# Editing a minibinder against a Campylobacter DUF5666 protein

The target is a DUF5666 domain-containing protein from Campylobacter, possibly just one domain of it.

Target sequence: MRKIFVLISVCGAFFGGDLKLDFVSGDGLNLMINSKNYLALEKPCAGWKTGDEIEIIDGDKNAKCLEAVVLNLKTKTTCRLLCDAK

Starting binder, 92 residues: SEEEIKRTLERALNTFVREVKRYVEARRAGDEREARGLEFSLRQLLRMIKEMVKELDKRYVERLVERVFREHGVGEGENIYIRMLVRIVRSQ

This is the structural model for those sequences.
């Protein structure tokens, strides 16, 4: 409620900029983003933490996701992920 | 597209085999925490690979799996996870 003015004037920022890693396992192999499960491809997502701010920079635009490339804005690293259809 | 599925399947197969090798090493070393994490990832990879192979020609998948096994020096009967993968490929 405190941010209502900011929400109205920066609606796009609220909807377009606040993607966070819902979960990442300690070994960096299993992730959850927007309630969807992902698996690290090739290399674990080393050093990633639950709650890190992220951006999907390739793939994962809808229910037909196959692969995604995700940038972690905190660590400045990317991870290639296999999308889970479930 | 079919070509995207082929590329993703190849990446998934290579990832799977690398994780199997790490799983075997973790089990030998008694690293139960690492082995359990790999086991979860391997089971999820198998499920996702099964869905991808449904979209592809069986002969193509068989040749790809043979190539990946050869590149990694892995035999079809090497362990439970490799055998599960082979069963998925052959049952399609």
């Amino acid at each position: 409620m405190r941010k209502i003015f900011v929400l109205i004037s920066v609606c796009g920022a609220f909807f377009g900029g606040d993607l966070k890693l819902d979960f990442v396992s300690g070994d960096g192999l299993n992730l959850m983003i927007n309630s969807k499960n992902y698996l690290a491809l090739e290399k674990p997502c080393a050093g990633w933490k639950t709650g890190d701010e992220i951006e999907i920079i390739d793939g994962d635009k809808n229910a037909k996701c196959l692969e995604a490339v995700v940038l972690n804005l905190k660590t400045k690293t990317t991870c290639r992920l296999l999308c889970d259809a479930k | 597209s079919e070509e995207e599925i082929k590329r993703t399947l190849e990446r998934a197969l290579n990832t799977f085999v690398r994780e199997v090798k790490r799983y075997v090493e973790a089990r030998r070393a008694g690293d139960e925490r690492e082995a359990r994490g790999l086991e979860f990832s391997l089971r999820q990879l198998l499920r996702m690979i099964k869905e991808m192979v449904k979209e592809l020609d069986k002969r193509y998948v068989e040749r790809l799996v043979e190539r990946v096994f050869r590149e990694h020096g892995v035999g079809e009967g090497e362990n439970i996870y490799i055998r599960m993968l082979v069963r998925i490929v052959r049952s399609q």

The target's site spans strands and loops, mixing leucines (L29, L39, L41, L66, L82) with acidic residues (D27, E42, E67, D84). Two binder helices face it. All structures and outcomes here are computed, not measured. Each design edits the template, meaning the best design so far.

## Helix 1 beside target L66 and E67

Q: Binder E4 grazes target L66, while T8 rests against L66 and hydrogen-bonds to E67. Does E4->I with T8->M reduce predicted binding?

A: Yes, sharply, and no reliable pose emerges. Methionine lacks threonine's hydroxyl, which may matter, but either edit could be responsible.

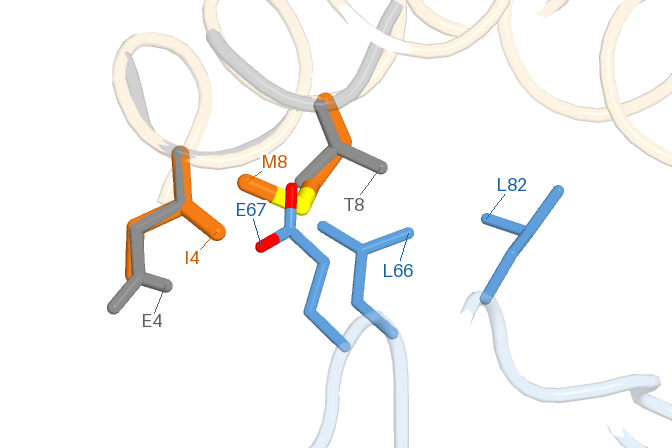
T8->M and E4->I overlaid on the template's pose near target L66 and E67, with old side chains gray, new ones orange and target residues blue. Dashes in these pictures mark polar contacts in a single prediction; the discussion ignores those that don't recur across predictions.

Q: Near T8, binder R11 forms salt bridges with target E42 and E67. How would T8->Y with R11->E change engagement?

A: Predicted engagement weakens greatly, leaving the binder's placement uncertain. Glutamate probably repels both acids, and tyrosine may be too bulky.

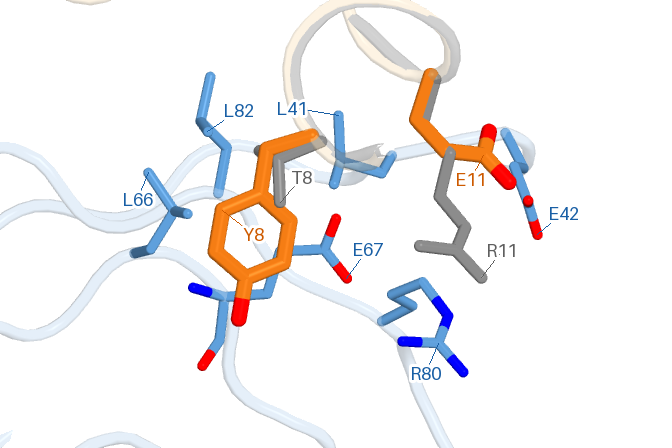
R11->E and T8->Y on the template's pose, beside target E42, L66 and E67.

Q: Binder I5 brushes target L66, and binder E34 has no stable contact. Would I regret ordering I5->V with E34->A?

A: No, predicted binding improves, and both edits enter the template. V5 still brushes L66 and A34 stays off the interface, so contacts don't explain the gain.

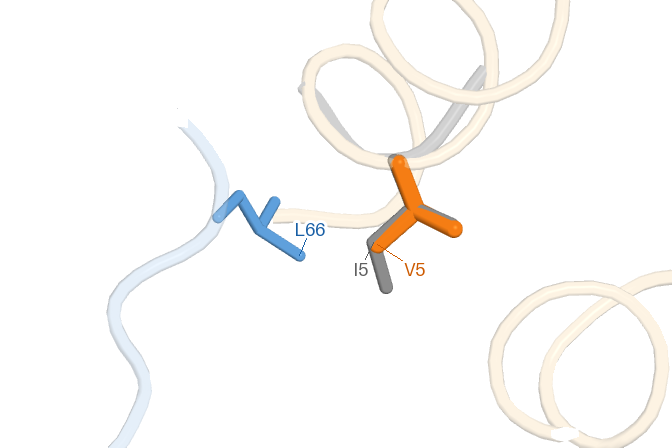
I5->V beside target L66.

## Both helices across the target's strands

Q: Binder F40 lies against target N30, and M48 against target L39, L82, C83 and D84. With F40->D and M48->A, is predicted binding stronger or weaker?

A: Much weaker. D40 makes no lasting contact, and A48 reaches only L82. Both smaller side chains likely give up useful packing.

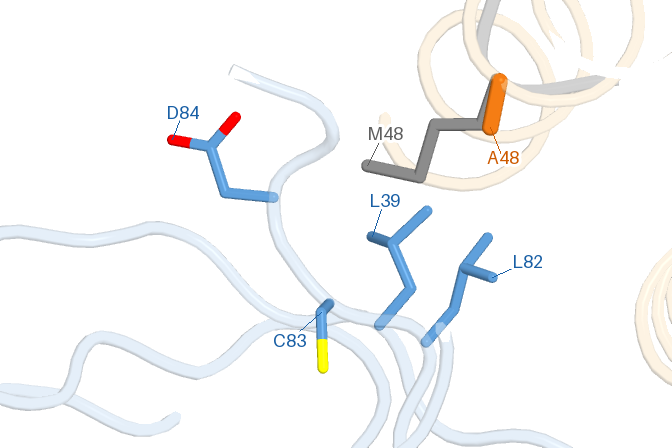
M48->A among target L39, L82, C83 and D84.

Q: Do R11->V and F40->V, at the residues meeting target E42, E67 and N30, reduce predicted binding?

A: Yes, severely, with no dependable pose. Valine cannot form salt bridges, a plausible cause, though losing F40's ring may contribute.

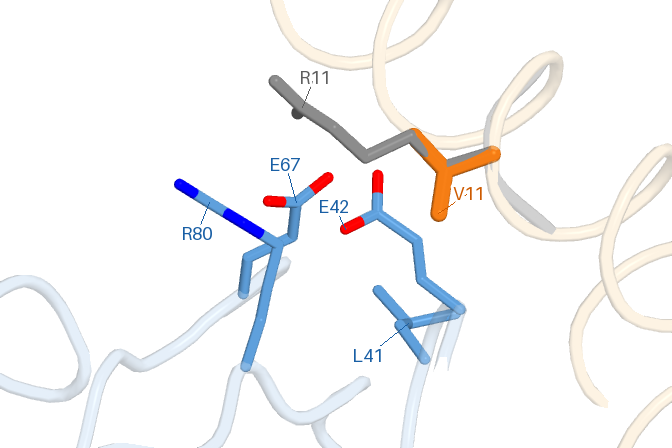
R11->V on the template's pose, near target E42 and E67.

Q: Binder A12 skims target L41 and L82, and R22 skims target E42 and P44. How would A12->V with R22->H change engagement?

A: Modelled engagement weakens. V12 presses on both leucines and binder S41 gains a hydrogen bond to target N30, but H22 holds no contact and binder M48 leaves target L39. Added bulk may disturb neighboring packing.

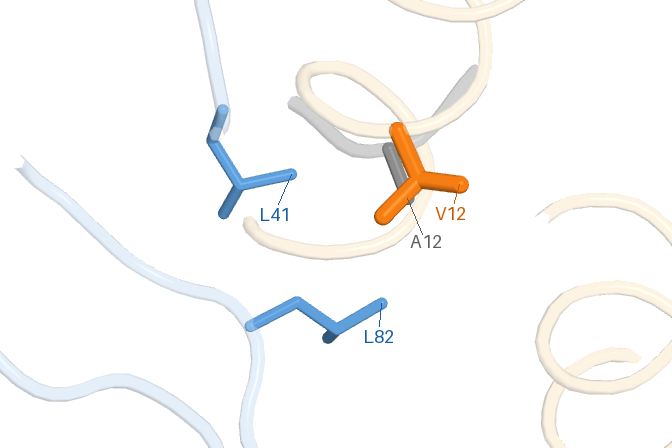
A12->V beside target L41 and L82.

Q: Binder R7 just reaches target E67, while R11 pairs with both E42 and E67. Would I regret ordering R7->P with R11->H?

A: Probably, as predicted binding gets far worse. P7 still grazes E67. H11 touches target L41 and hydrogen-bonds to E67, but the salt bridges vanish. Histidine's mostly neutral ring may be a poor substitute, and proline may strain the helix.

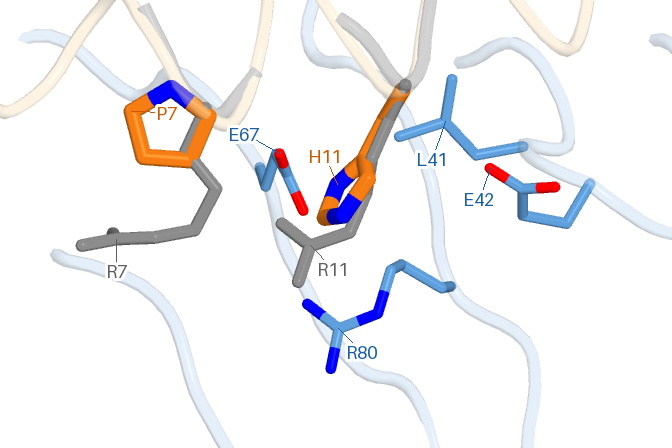
R11->H and R7->P near target L41, E42 and E67.

## Around target L29 and L39

Q: Binder E19 and L38 both lean on target L29. Is predicted binding stronger or weaker with E19->G and L38->K?

A: Far weaker, and the binder finds no convincing placement. Glycine removes a side chain and can loosen a helix, while lysine brings charge to a leucine, so either could hurt.

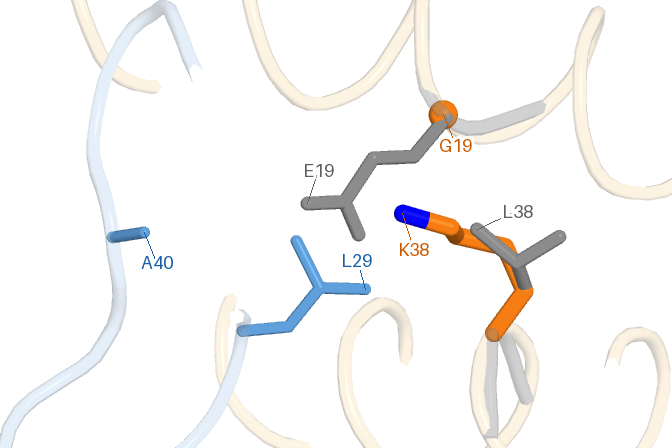
L38->K and E19->G on the template's pose, near target L29 and A40.

Q: Binder L45 sits against target L39, and M52 lightly touches target L82. Does L45->F with M52->L reduce predicted binding?

A: No, it increases it, and the template takes both edits. F45 keeps the L39 contact, and L52 grazes target L66 and L82. Elsewhere, binder R11 settles against target L41, and binder S41 hydrogen-bonds to target D27 and N30. The pair may seat the helices better, though neither edit can be credited alone.

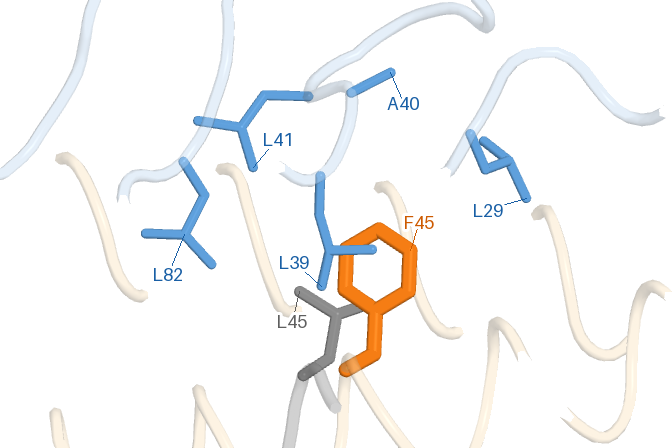
L45->F among target L29, L39, L41 and L82.

Q: Binder E19 rests on target L29, and R22 brushes target P44. How would E19->I with R22->I change engagement?

A: Predicted engagement falls steeply. The pose shifts, I19 scarcely reaches L29, and I22 has no regular partner. These positions may need longer, more flexible polar side chains.

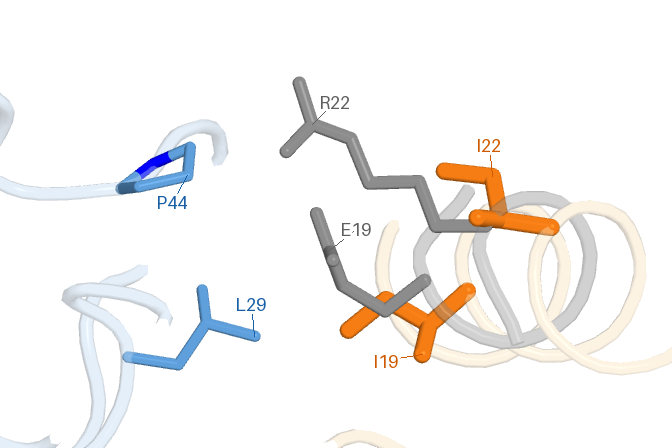
E19->I and R22->I near target L29 and P44.

Q: Binder E19 contacts target L29, whereas binder V53 has no consistent contact. Would I regret ordering E19->Q with V53->I?

A: No, computed binding improves, and both join the template. Q19 stays on L29, I53 remains off the interface, and target D27 gains packing from binder L38 and a backbone hydrogen bond from binder R22. Keeping glutamate's length without its charge may ease the approach to this acidic loop, although I53 could also help.

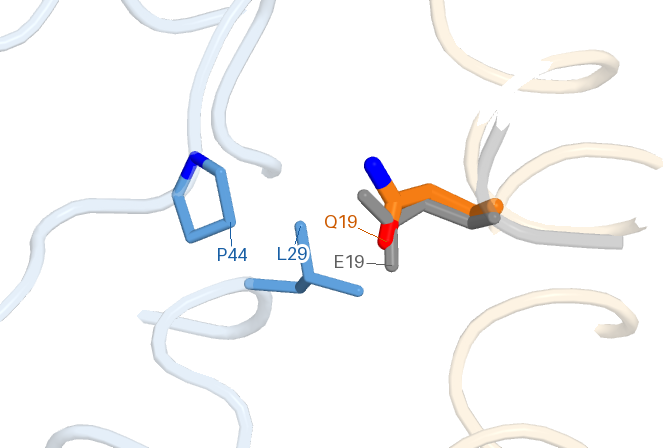
E19->Q near target L29 and P44.

Q: Binder T15 touches target L41 and hydrogen-bonds to E42's backbone. Binder S41 touches target L29 and hydrogen-bonds to D27 and N30. With T15->K and S41->R, is predicted binding stronger or weaker?

A: Much weaker. K15 keeps its contacts, and binder R41 and R22 form salt bridges with D27, among other gains. However, Q19 leaves L29, L38 leaves D27, and R22's backbone bond breaks. The longer side chains may disrupt a close fit, but the contacts give no clear explanation.

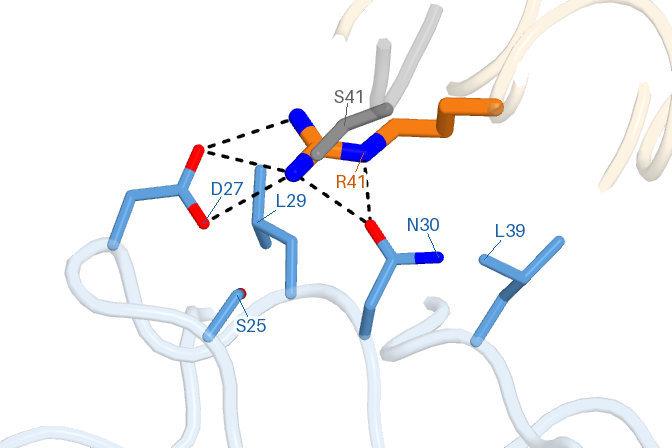
S41->R beside target D27, L29 and N30.

## Target E42, E67 and the nearby leucines

Q: Binder R11 bridges target E42 and E67, and F45 covers target L39. Does R11->L with F45->M reduce predicted binding?

A: Yes, greatly, and the pose is unresolved. Losing the positive charge is a likely cause, with methionine's share unknown.

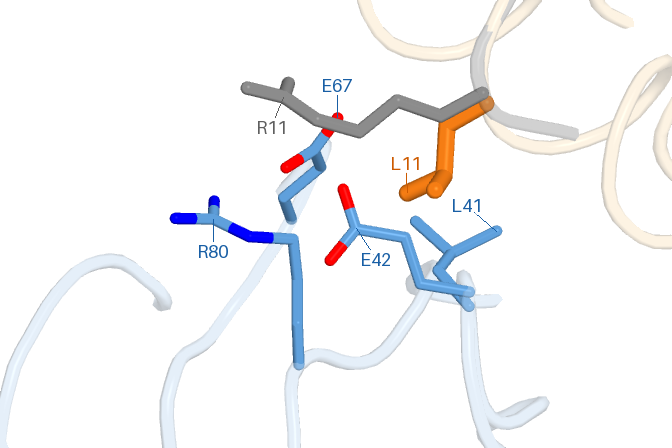
R11->L on the template's pose, near target L41, E42 and E67.

Q: How would engagement change if R11->L came instead with E4->I, at the residue grazing target L66?

A: Predicted engagement again weakens greatly. I4 still grazes L66, while L11 touches target E42 without any salt bridge. With F45 intact here, suspicion falls more firmly on losing arginine.

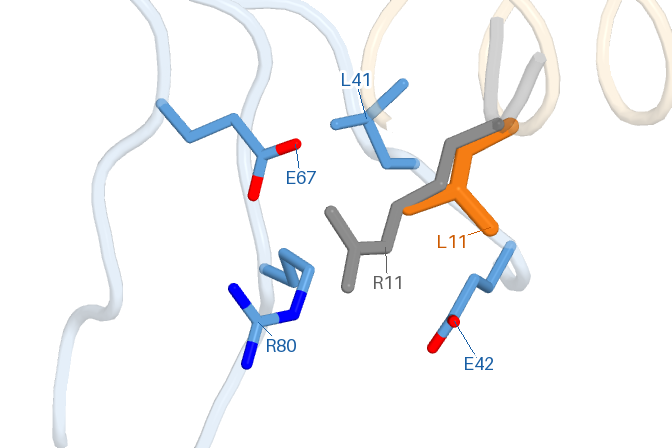
R11->L beside target E42, E67 and R80.

Q: Binder T8 nestles against target L66 and E67, and F45 against target L39. Would I regret ordering T8->R with F45->L?

A: Probably, since expected binding gets far worse, with no trustworthy pose. Earlier templates tolerate L45, which suggests that arginine fits poorly at position 8 despite the neighboring acid.

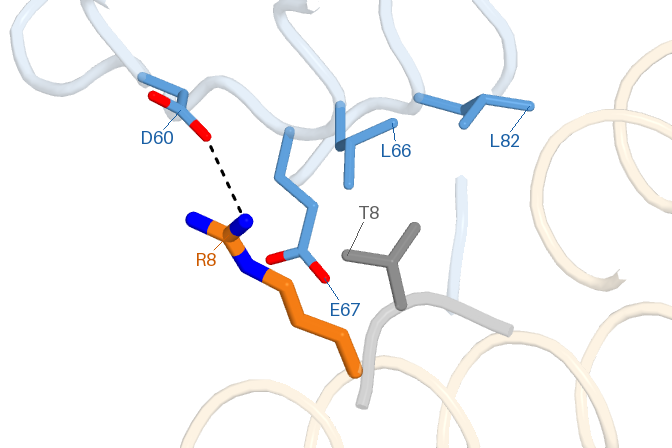
T8->R on the template's pose, near target L66 and E67.

Q: R11->K changes the partner of target E42 and E67, and F45->L a partner of target L39. Is predicted binding stronger or weaker?

A: Weaker. K11 touches target L41 and bridges to E67 but not E42, while L45 still meets L39. Binder T8 loses target L66, and R22's backbone bond and L38's packing at target D27 disappear. Lysine may be unable to span both acids as arginine's broad tip does, though F45->L may share the cost.

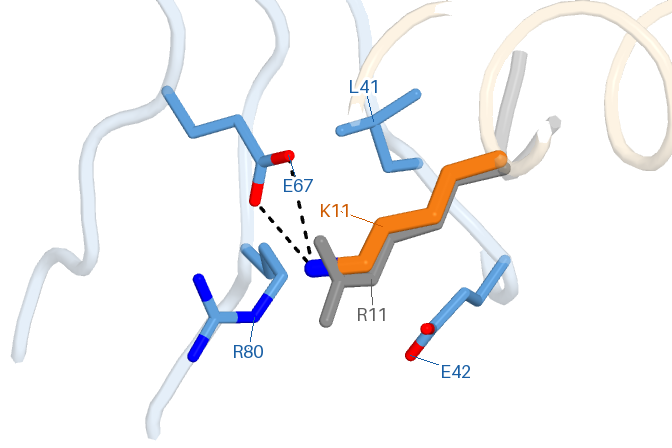
R11->K beside target L41, E42 and E67.

## The whole interface

The best design carries I5->V, E19->Q, E34->A, L45->F, M52->L and V53->I. Its predicted binding is far better than the starting design's, and its interface is modelled with confidence.

Final sequence: SEEEVKRTLERALNTFVRQVKRYVEARRAGDERAARGLEFSLRQFLRMIKELIKELDKRYVERLVERVFREHGVGEGENIYIRMLVRIVRSQ

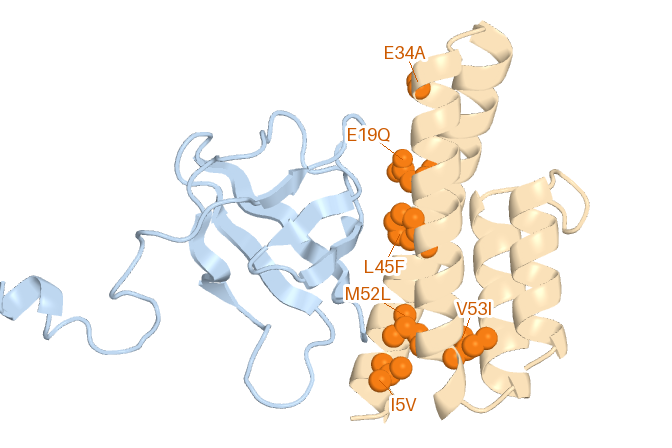
The final complex, with the target pale blue, the binder pale orange and the edited side chains as orange spheres.

On binder helix 1, the predictions favor small hydroxyl-bearing threonines at 8 and 15, hydrogen-bonding to target E67 and the E42 backbone. They also favor arginine at 11 to span both acids, neutral glutamine at 19 against target L29, and arginine at 22 to reach target D27.

On helix 2, they favor a small serine at 41 for target D27 and N30, with hydrophobic L38 and F40 alongside. Large nonpolar F45 and M48 cover target L39, with M48 extending to L82. Binder R47 and E55, neither tested by an edit, form salt bridges with target D84 and K64 respectively.

Because the edits come in pairs, these preferences are inferences. The predictions argue against replacing R11, enlarging positions 8, 12, 15 or 41, shrinking M48, or putting proline or glycine in helix 1.